The starting design is a 115-residue nanobody (VHH) modelled against bacterial ribonuclease HII. All structures and outcomes here come from computation, so treat them as plausible predictions that no experiment has checked.

Target sequence: MTLSEFDNEIRKDYNVVCGCDEAGRGPLAGDVFAAAVIFDKDTVIEGINDSKKLTAKKREELFDEIMEKALDFSIQTATVEEIEDINILNAAMLAMKRAVEDMDTKPDVCLIDGNKTPEGLECPAIAVVKGDAKSQAVAAASILAKVARDRYMEQMAEQYPEYRFEKHKGYGTKLHYQMIDQYGPCGIHRMSFLKKYYAKKNGH

Starting design: QVQLQESGGGLVQAGGSLRLSCAVSGIIFSLATMYWYRQAPGKQRELVAIIYGARSTIYADSAKGRFTISRDNTKNTVYLQMDNLKPEDTAVYYCNAKRGLDDYWGQGTQVTVSS

This is the structural model for those sequences.
């Protein structure tokens, strides 16, 4: 079953189908991003089936194609401050809720990547485990969120050049931890995520 | 040739408003993601607002509730409406367009907010 065929099976029961996903739950730094995407039943985005093999160039090309061909879409965030206030899971859910609610087109169902759905959506939500590999709309949302967040992290690399955010996108690589040790954390670091690292370092 | 031309900057009293414009040529404007950045003296350039496609927007915390990004695809122009301006908003404001791997910047427009 192709990704567009999966969505068309859902359309047998729901007229307007939205796909939703987040990017950036794992990094030590930066905002979490989410996207929501609605396609018409006849829209097919070629190459989403191969998303695991995508280069950065191809992801950027698909980003443009999705924005051009989607019936509606939205990209939203939850900030580092919000992540620290309500934790990463709830912040990711908040970003996804914001993305869905920002659209003018009201979905009849939202397909949410993963095993949980945001609370308080005005439409039915269905969790789709590995939804970015099954649903065209979820795969498209995954690409929108990923590219938008990668661009944001490249911008943060200009603002905080010491940390090399352009390389690791805020993830906990050896390089990233080395820079935190040398320069201390910066204003976009998720201090709650560093707690475990500092506890291990200090408790040994 | 891609060109981004900002306008609408100037001197304004605290509490006042300004509307910045950025006219864009040489790309398919409707497909570009448009950004506003600012750079205050002695500071790094910081994001102010983003508009993806027709109307999906994201704001920096400093801009939320006071600034509005919008675009007119028939005029190939992105706008930043800035209300309730504060002296802390004094900066050079830059327009930025991204499409695919391409990244284009304007030369900036000065905004000065006096007390």
């Amino acid at each position: 079953m192709t990704l567009s065929e999966f969505d068309n099976e859902i359309r047998k029961d729901y007229n307007v189908v939205c796909g939703c996903d987040e990017a950036g739950r794992g990094p030590l730094a930066g905002d979490v991003f989410a996207a929501a995407v609605i396609f018409d039943k006849d829209t097919v985005i070629e190459g989403i089936n191969d998303s695991k093999k995508l280069t950065a160039k191809k992801r950027e090309e698909l980003f443009d194609e999705i924005m051009e061909k989607a019936l509606d879409f939205s990209i939203q965030t939850a900030t580092v401050e919000e992540i620290e206030d309500i934790n990463i899971l709830n912040a990711a859910m908040l970003a996804m809720k914001r993305a869905v609610e920002d659209m003018d087109t009201k979905p009849d169902v939202c397909l949410i990547d993963g095993n949980k759905t945001p609370e308080g959506l005005e439409c039915p939500a269905i969790a789709v485990v590995k939804g970015d590999a099954k649903s065209q709309a979820v795969a498209a949302a995954s690409i929108l969120a990923k590219v938008a967040r990668d661009r944001y992290m490249e911008q943060m690399a200009e603002q905080y050049p010491e940390y090399r955010f352009e390389k690791h996108k805020g993830y906990g690589t050896k390089l990233h931890y080395q820079m935190i040790d040398q320069y201390g954390p910066c204003g976009i670091h998720r201090m709650s995520f560093l707690k475990k690292y500092y506890a291990k370092k200090n408790g040994h | 040739q891609v060109q981004l031309q900002e306008s609408g900057g100037g001197l304004v009293q605290a509490g006042g408003s300004l509307r910045l414009s950025c006219a864009v040529s040489g790309i398919i404007f409707s497909l570009a993601t448009m950004y506003w950045y600012r750079q205050a003296p002695g500071k790094q350039r910081e994001l102010v607002a983003i508009i993806y496609g027709a109307r999906s927007t994201i704001y920096a915390d400093s801009a939320k509730g006071r600034f509005t990004i919008s675009r007119d695809n028939t005029k190939n122009t992105v706008y930043l409406q800035m209300d309730n301006l504060k002296p802390e908003d004094t900066a050079v404001y830059y327009c930025n367009a991204k499409r695919g791997l391409d990244d284009y910047w304007g030369q900036g427009t000065q905004v000065t907010v006096s007390s």

Residues are numbered sequentially along each chain, without an antibody numbering scheme. The binder's CDR2 lies along a target strand, where S56 and T57 hydrogen-bond with target I75 and Q76. Binder Y52 rests among target F63, F73, I75 and A148, binder I58 covers target I75 to T77, and binder R55 pairs with target D72 and D104. CDR1 and CDR3 reach the target helix carrying E60, D64 and E68, while framework residues Y37, Q44 and R45 meet another carrying Q155, E158 and Q159.

Each design is compared with the parent sequence, meaning the best one so far.

## Design 1: D102→E

D102→E in CDR3 is predicted to be helpful and enters the parent sequence. Neither the aspartate nor the longer glutamate holds a steady contact with the target, so the contacts do not explain the gain.

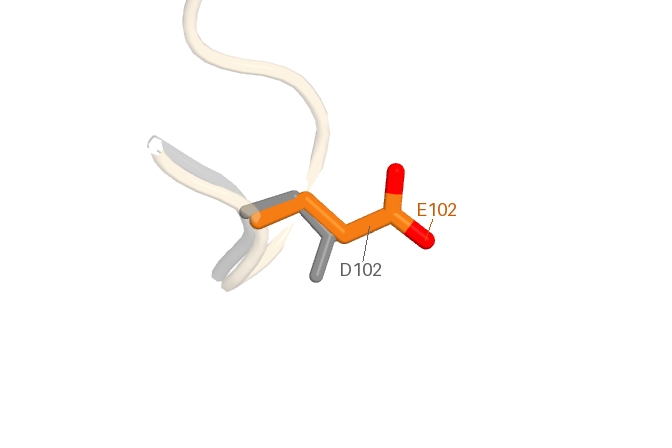
Binder D102→E, with the old side chain gray and the new one orange; target residues are blue in close-ups, but none is near enough to appear here. Here and below, any dashes link polar atoms that lie close in one sampled model; the text goes by what most predictions agree on, which may be fewer bonds.

## Design 2: Y35→S/I58→K

With Y35→S/I58→K, the modelled interface deteriorates sharply. In the parent, binder Y35 hydrogen-bonds to target R151, and binder I58 lies against target F33, I75 and T77. The variant cannot be placed reliably. Serine may be too short to reach, and lysine would bring a charge onto a largely nonpolar patch, but their effects cannot be separated here.

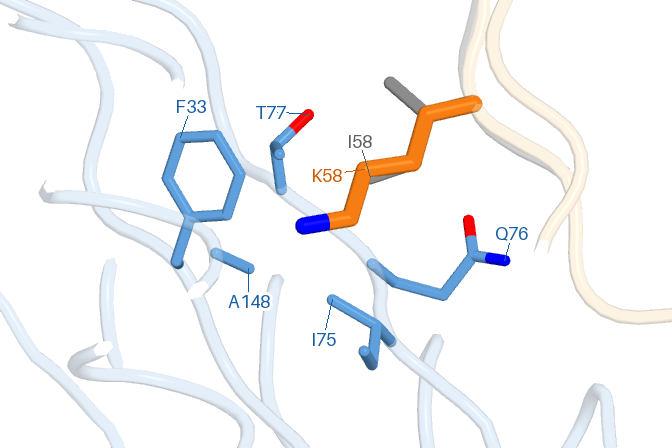
I58→K, overlaid on the parent's pose, with target F33, I75, Q76, T77 and A148.

## Design 3: Y52→I/G100→Y

Y52→I/G100→Y is predicted to be very harmful. Isoleucine touches target M67 and I75 but gives up the tyrosine's contacts with F63, F73 and A148. The new binder Y100 keeps the backbone hydrogen bond to target D64 and adds packing against K57, E60 and E61, while contacts with target R151 and Q159 disappear elsewhere. Losing the ring at 52 may outweigh the added packing, though either substitution could be responsible.

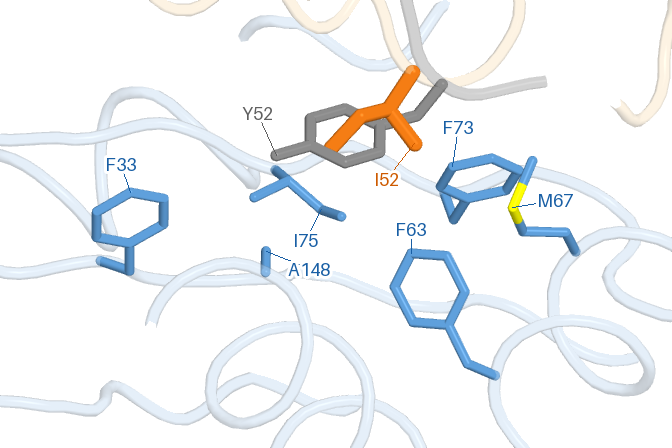
Y52→I among target F33, F63, M67, F73, I75 and A148.

## Design 4: Y52→T

On its own, Y52→T makes the modelled interface deteriorate severely. No dependable binding arrangement emerges. A small, polar threonine probably cannot fill the hydrophobic space between target F63, F73, I75 and A148, which suggests that the tyrosine ring is an anchor.

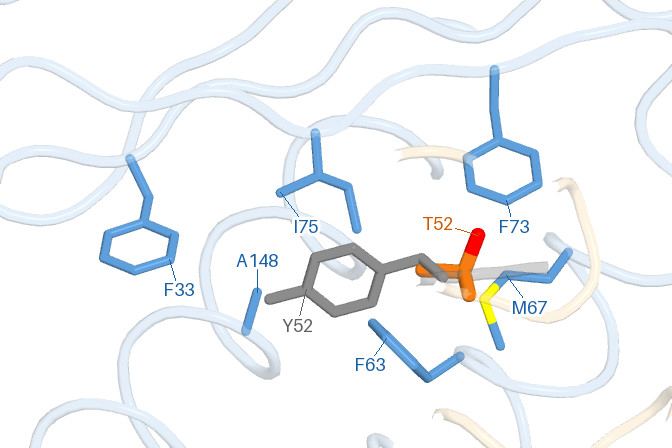
Y52→T, superimposed on the parent's pose, near target F63, F73, I75 and A148.

## Design 5: I58→G

The prediction for I58→G is that it is strongly harmful. Isoleucine covers target F33, I75 and T77, whereas glycine makes no lasting contact, and new packing between binder S56 and target F73 does not compensate. The likely cost is lost nonpolar surface, perhaps along with a looser CDR2 backbone.

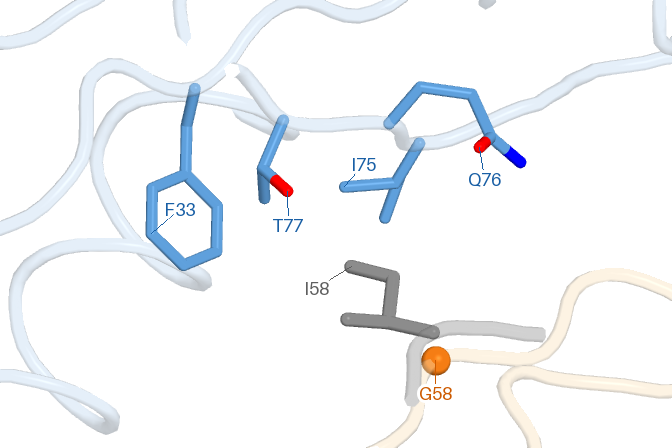
I58→G beside target F33, I75, Q76 and T77.

## Design 6: Y35→I

Y35→I is predicted to be harmless, but it brings no gain and is not kept. The hydrogen bond to target R151 goes, and isoleucine only grazes target Q155. Elsewhere, binder R45 gains a salt bridge to target E158. The tyrosine's hydrogen bond therefore looks dispensable, at least when a sizeable hydrophobic residue takes its place.

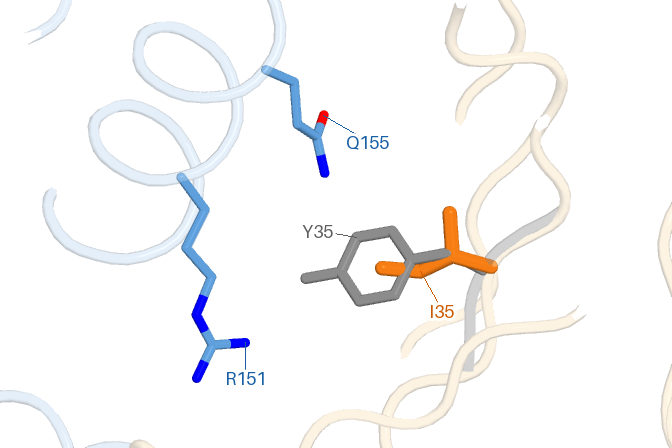
Y35→I with target R151 and Q155.

## Design 7: T33→R

The modelled interface deteriorates greatly with T33→R in CDR1. Threonine sits just within reach of target F63, M67 and R151, and with arginine the binder has no clear placement. A long cation may crowd this spot and be repelled by target R151.

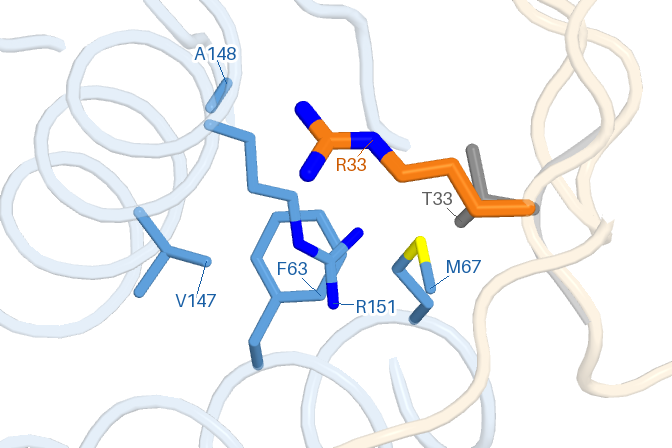
T33→R, overlaid on the parent's pose, with target F63, M67, V147, A148 and R151.

## Design 8: R99→P

R99→P in CDR3 is predicted to be highly harmful. The arginine only brushes target D64 in this parent, yet the proline variant cannot be positioned with confidence. So light a contact hardly explains the loss. Proline restricts the backbone and removes its amide hydrogen, so it may distort the loop.

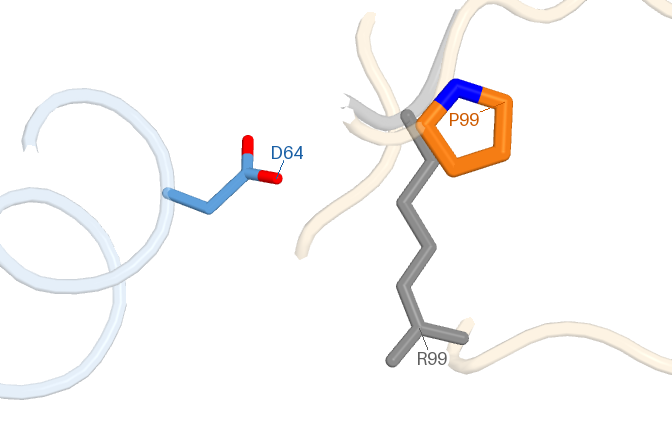
R99→P next to target D64.

## Design 9: R55→K/K98→Y

With R55→K/K98→Y the modelled interface improves, and both substitutions are carried forward. Binder K55 preserves the salt bridges to target D72 and D104. Binder Y98 lies against target R151, as the lysine did, and adds a hydrogen bond to target E154. Target R151 also trades its hydrogen bond with binder Y35 for one with T33, and binder Q44 gains one to target Y160.

An aromatic ring plausibly makes a better neighbour for arginine than another positive charge does, but neither substitution is tested alone.

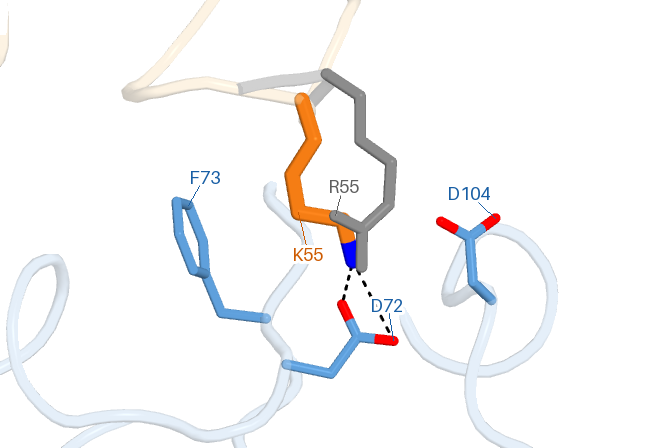
R55→K with target D72, F73 and D104.

## Design 10: Y52→K/S56→L

Together, Y52→K/S56→L are predicted to be very harmful. In the parent, binder Y52 occupies the hydrophobic patch, and binder S56 touches target F73 while hydrogen-bonding to the backbone of target I75. The variant finds no convincing fit. Burying a charge at 52 or losing the hydroxyl at 56 could each account for that.

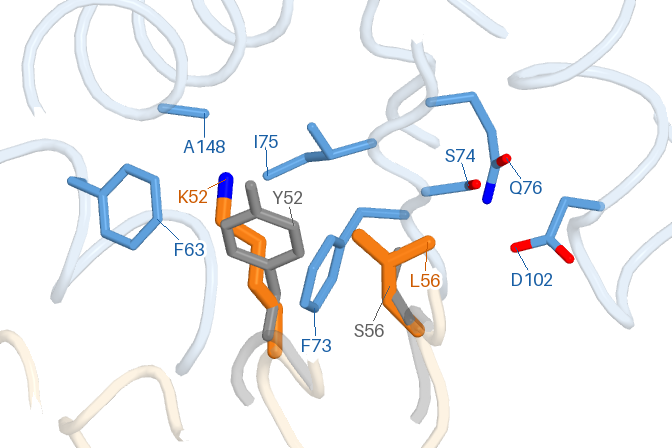
Y52→K/S56→L, superimposed on the parent's pose, near target F63, F73, S74, I75, Q76 and A148.

## Design 11: T33→N

T33→N causes the modelled interface to deteriorate. Threonine's hydrogen bond to target R151 gives way to asparagine packing against target M67, and the framework loses hydrogen bonds to target Q159 and Y160. Taken with the arginine result, this suggests that compact threonine suits the space better than longer polar side chains.

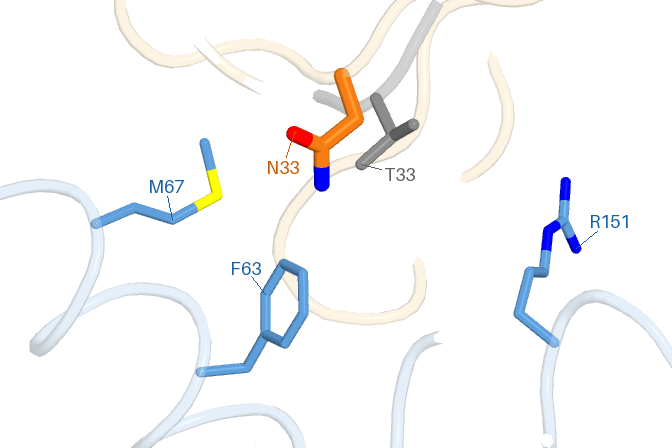
T33→N beside target F63, M67 and R151.

## Design 12: R99→E

The charge reversal R99→E is predicted to be harmful. In the current parent, binder R99 forms a salt bridge with target D64. Glutamate finds no stable partner, and binder Y98 loses its hydrogen bond to target E154. An acid is probably a poor match for this acidic stretch of the target.

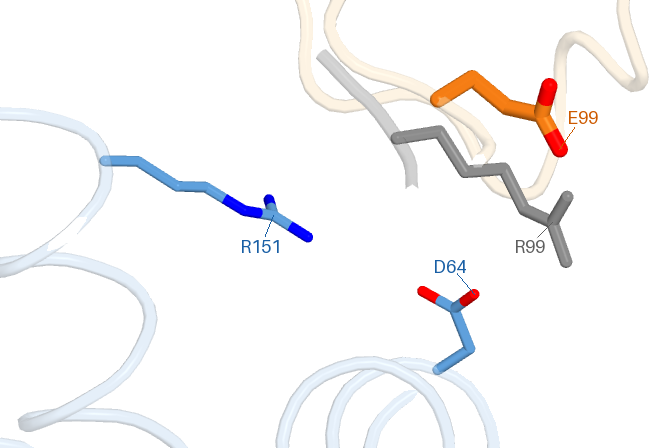
R99→E with target D64 and R151.

## Design 13: S56→M

After S56→M alone, the modelled interface deteriorates badly. Serine fits against target F73 and bonds to the backbone of target I75, while methionine leaves the binder's position uncertain. As with the earlier leucine, a bulkier side chain without a hydroxyl may keep CDR2 from lying close to the strand.

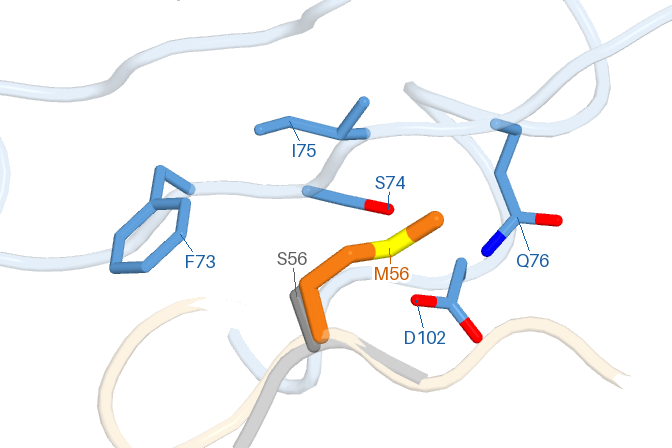
S56→M, overlaid on the parent's pose, with target F73, S74, I75, Q76 and D102.

## Design 14: I58→Y/Y98→I

I58→Y/Y98→I is predicted to be strongly harmful. Binder position 58 leaves target I75 and Q76 to lie against T77 and Y152 and hydrogen-bond to D31. Binder I98 keeps only a faint contact with target R151 and cannot make the hydrogen bond to target E154. Too much bulk at 58, the missing ring at 98, or both may be to blame.

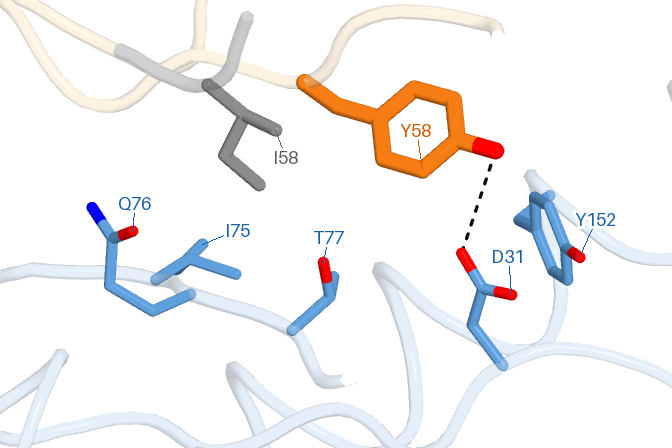
I58→Y among target D31, I75, Q76, T77 and Y152.

## Design 15: D103→Q

The modelled interface improves with D103→Q, which joins the parent sequence. The binder's aspartate sits near target E158, a like charge, whereas glutamine hydrogen-bonds to both E158 and Q155. Binder Y98 loses its bond to target E154 but gains packing against Q155. The benefit probably comes from replacing a repelled acid with a neutral hydrogen-bond donor.

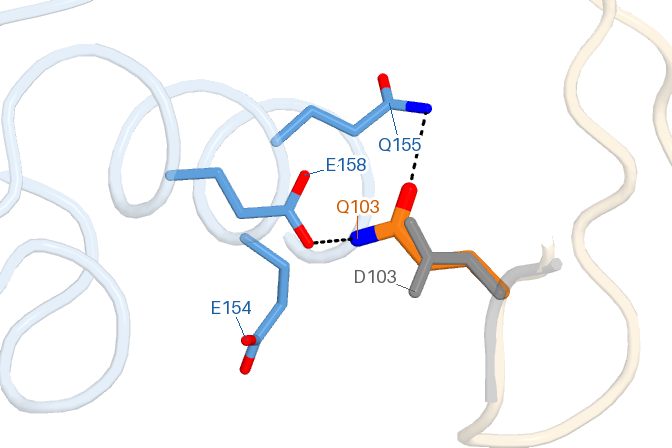
D103→Q with target E154, Q155 and E158.

## Design 16: I58→L

I58→L leaves the modelled interface about as good as before, so the parent keeps isoleucine. Leucine retains the contact with target Q76 and adds T77, while binder K55 loses packing against target D104 and binder Q103 loses its bond to target Q155. Position 58 seems to accept either of these similarly sized aliphatic residues.

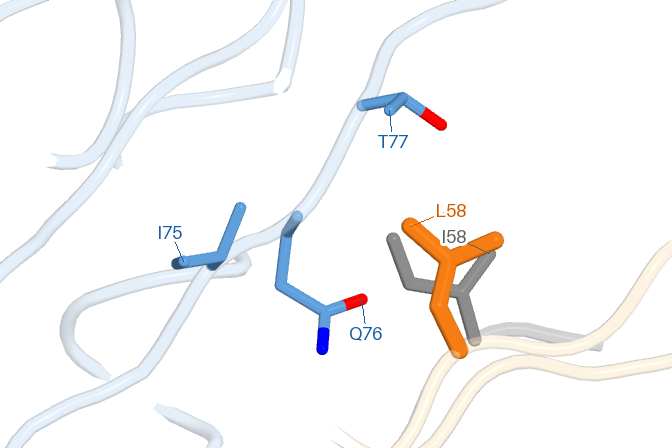
I58→L beside target I75, Q76 and T77.

## Design 17: Y98→H

Y98→H is predicted to be harmful and is not kept. Tyrosine spans target R151 and Q155. Histidine still lies against R151 and even hydrogen-bonds to it, but no longer covers Q155. The larger ring's coverage may be worth more than the added bond.

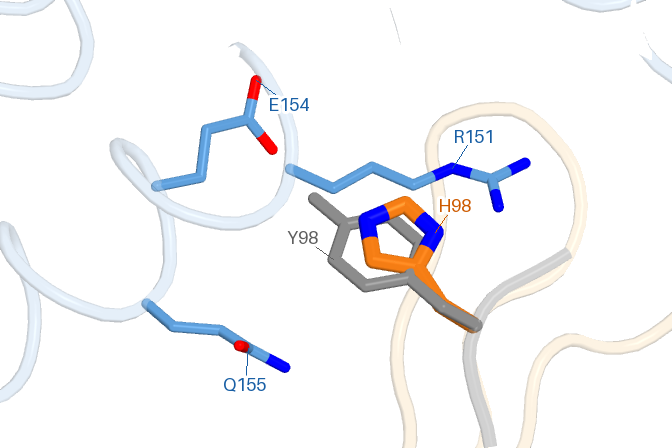
Y98→H with target R151, E154 and Q155.

## The best design and what the target wants

Design 15 is the best overall. It carries R55→K/K98→Y/D102→E/D103→Q, and its confidently modelled interface is a large improvement on the start.

Final sequence: QVQLQESGGGLVQAGGSLRLSCAVSGIIFSLATMYWYRQAPGKQRELVAIIYGAKSTIYADSAKGRFTISRDNTKNTVYLQMDNLKPEDTAVYYCNAYRGLEQYWGQGTQVTVSS

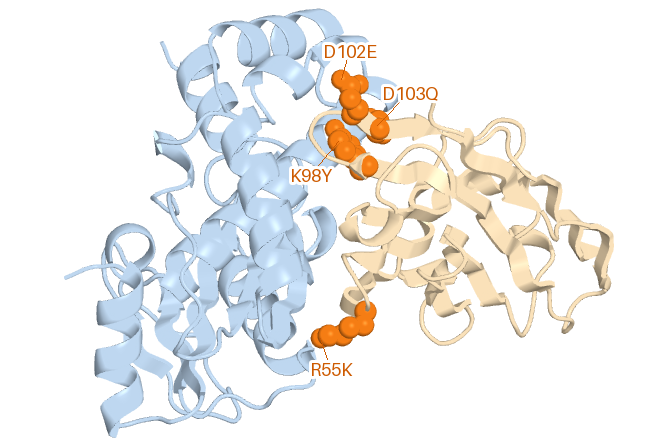
The whole final complex, with the target pale blue, the binder pale orange and the side chains that differ from the start as orange spheres.

The predictions favor a CDR2 that fits closely against the target strand around F73 and I75. On the binder, that means an aromatic tyrosine at 52, a small hydrogen-bonding serine at 56, and isoleucine or leucine at 58. Lysine or arginine at 55 complements target D72 and D104.

Along the helices, they favor binder T33 and Y98 against target R151, a positive R99 facing target D64, and a neutral Q103 beside target Q155 and E158. Framework Y37, Q44, R45 and W105 add polar contacts there, though none is varied. Binder position 35 tolerates isoleucine, and glutamate is preferred at 102 for no evident structural reason.

The binder changes that the predictions argue against are shrinking 52, stripping the side chain from 58, enlarging 33 or 56, reducing the ring at 98, putting proline at 99, and placing acids at 99 or 103, where they face the target's own.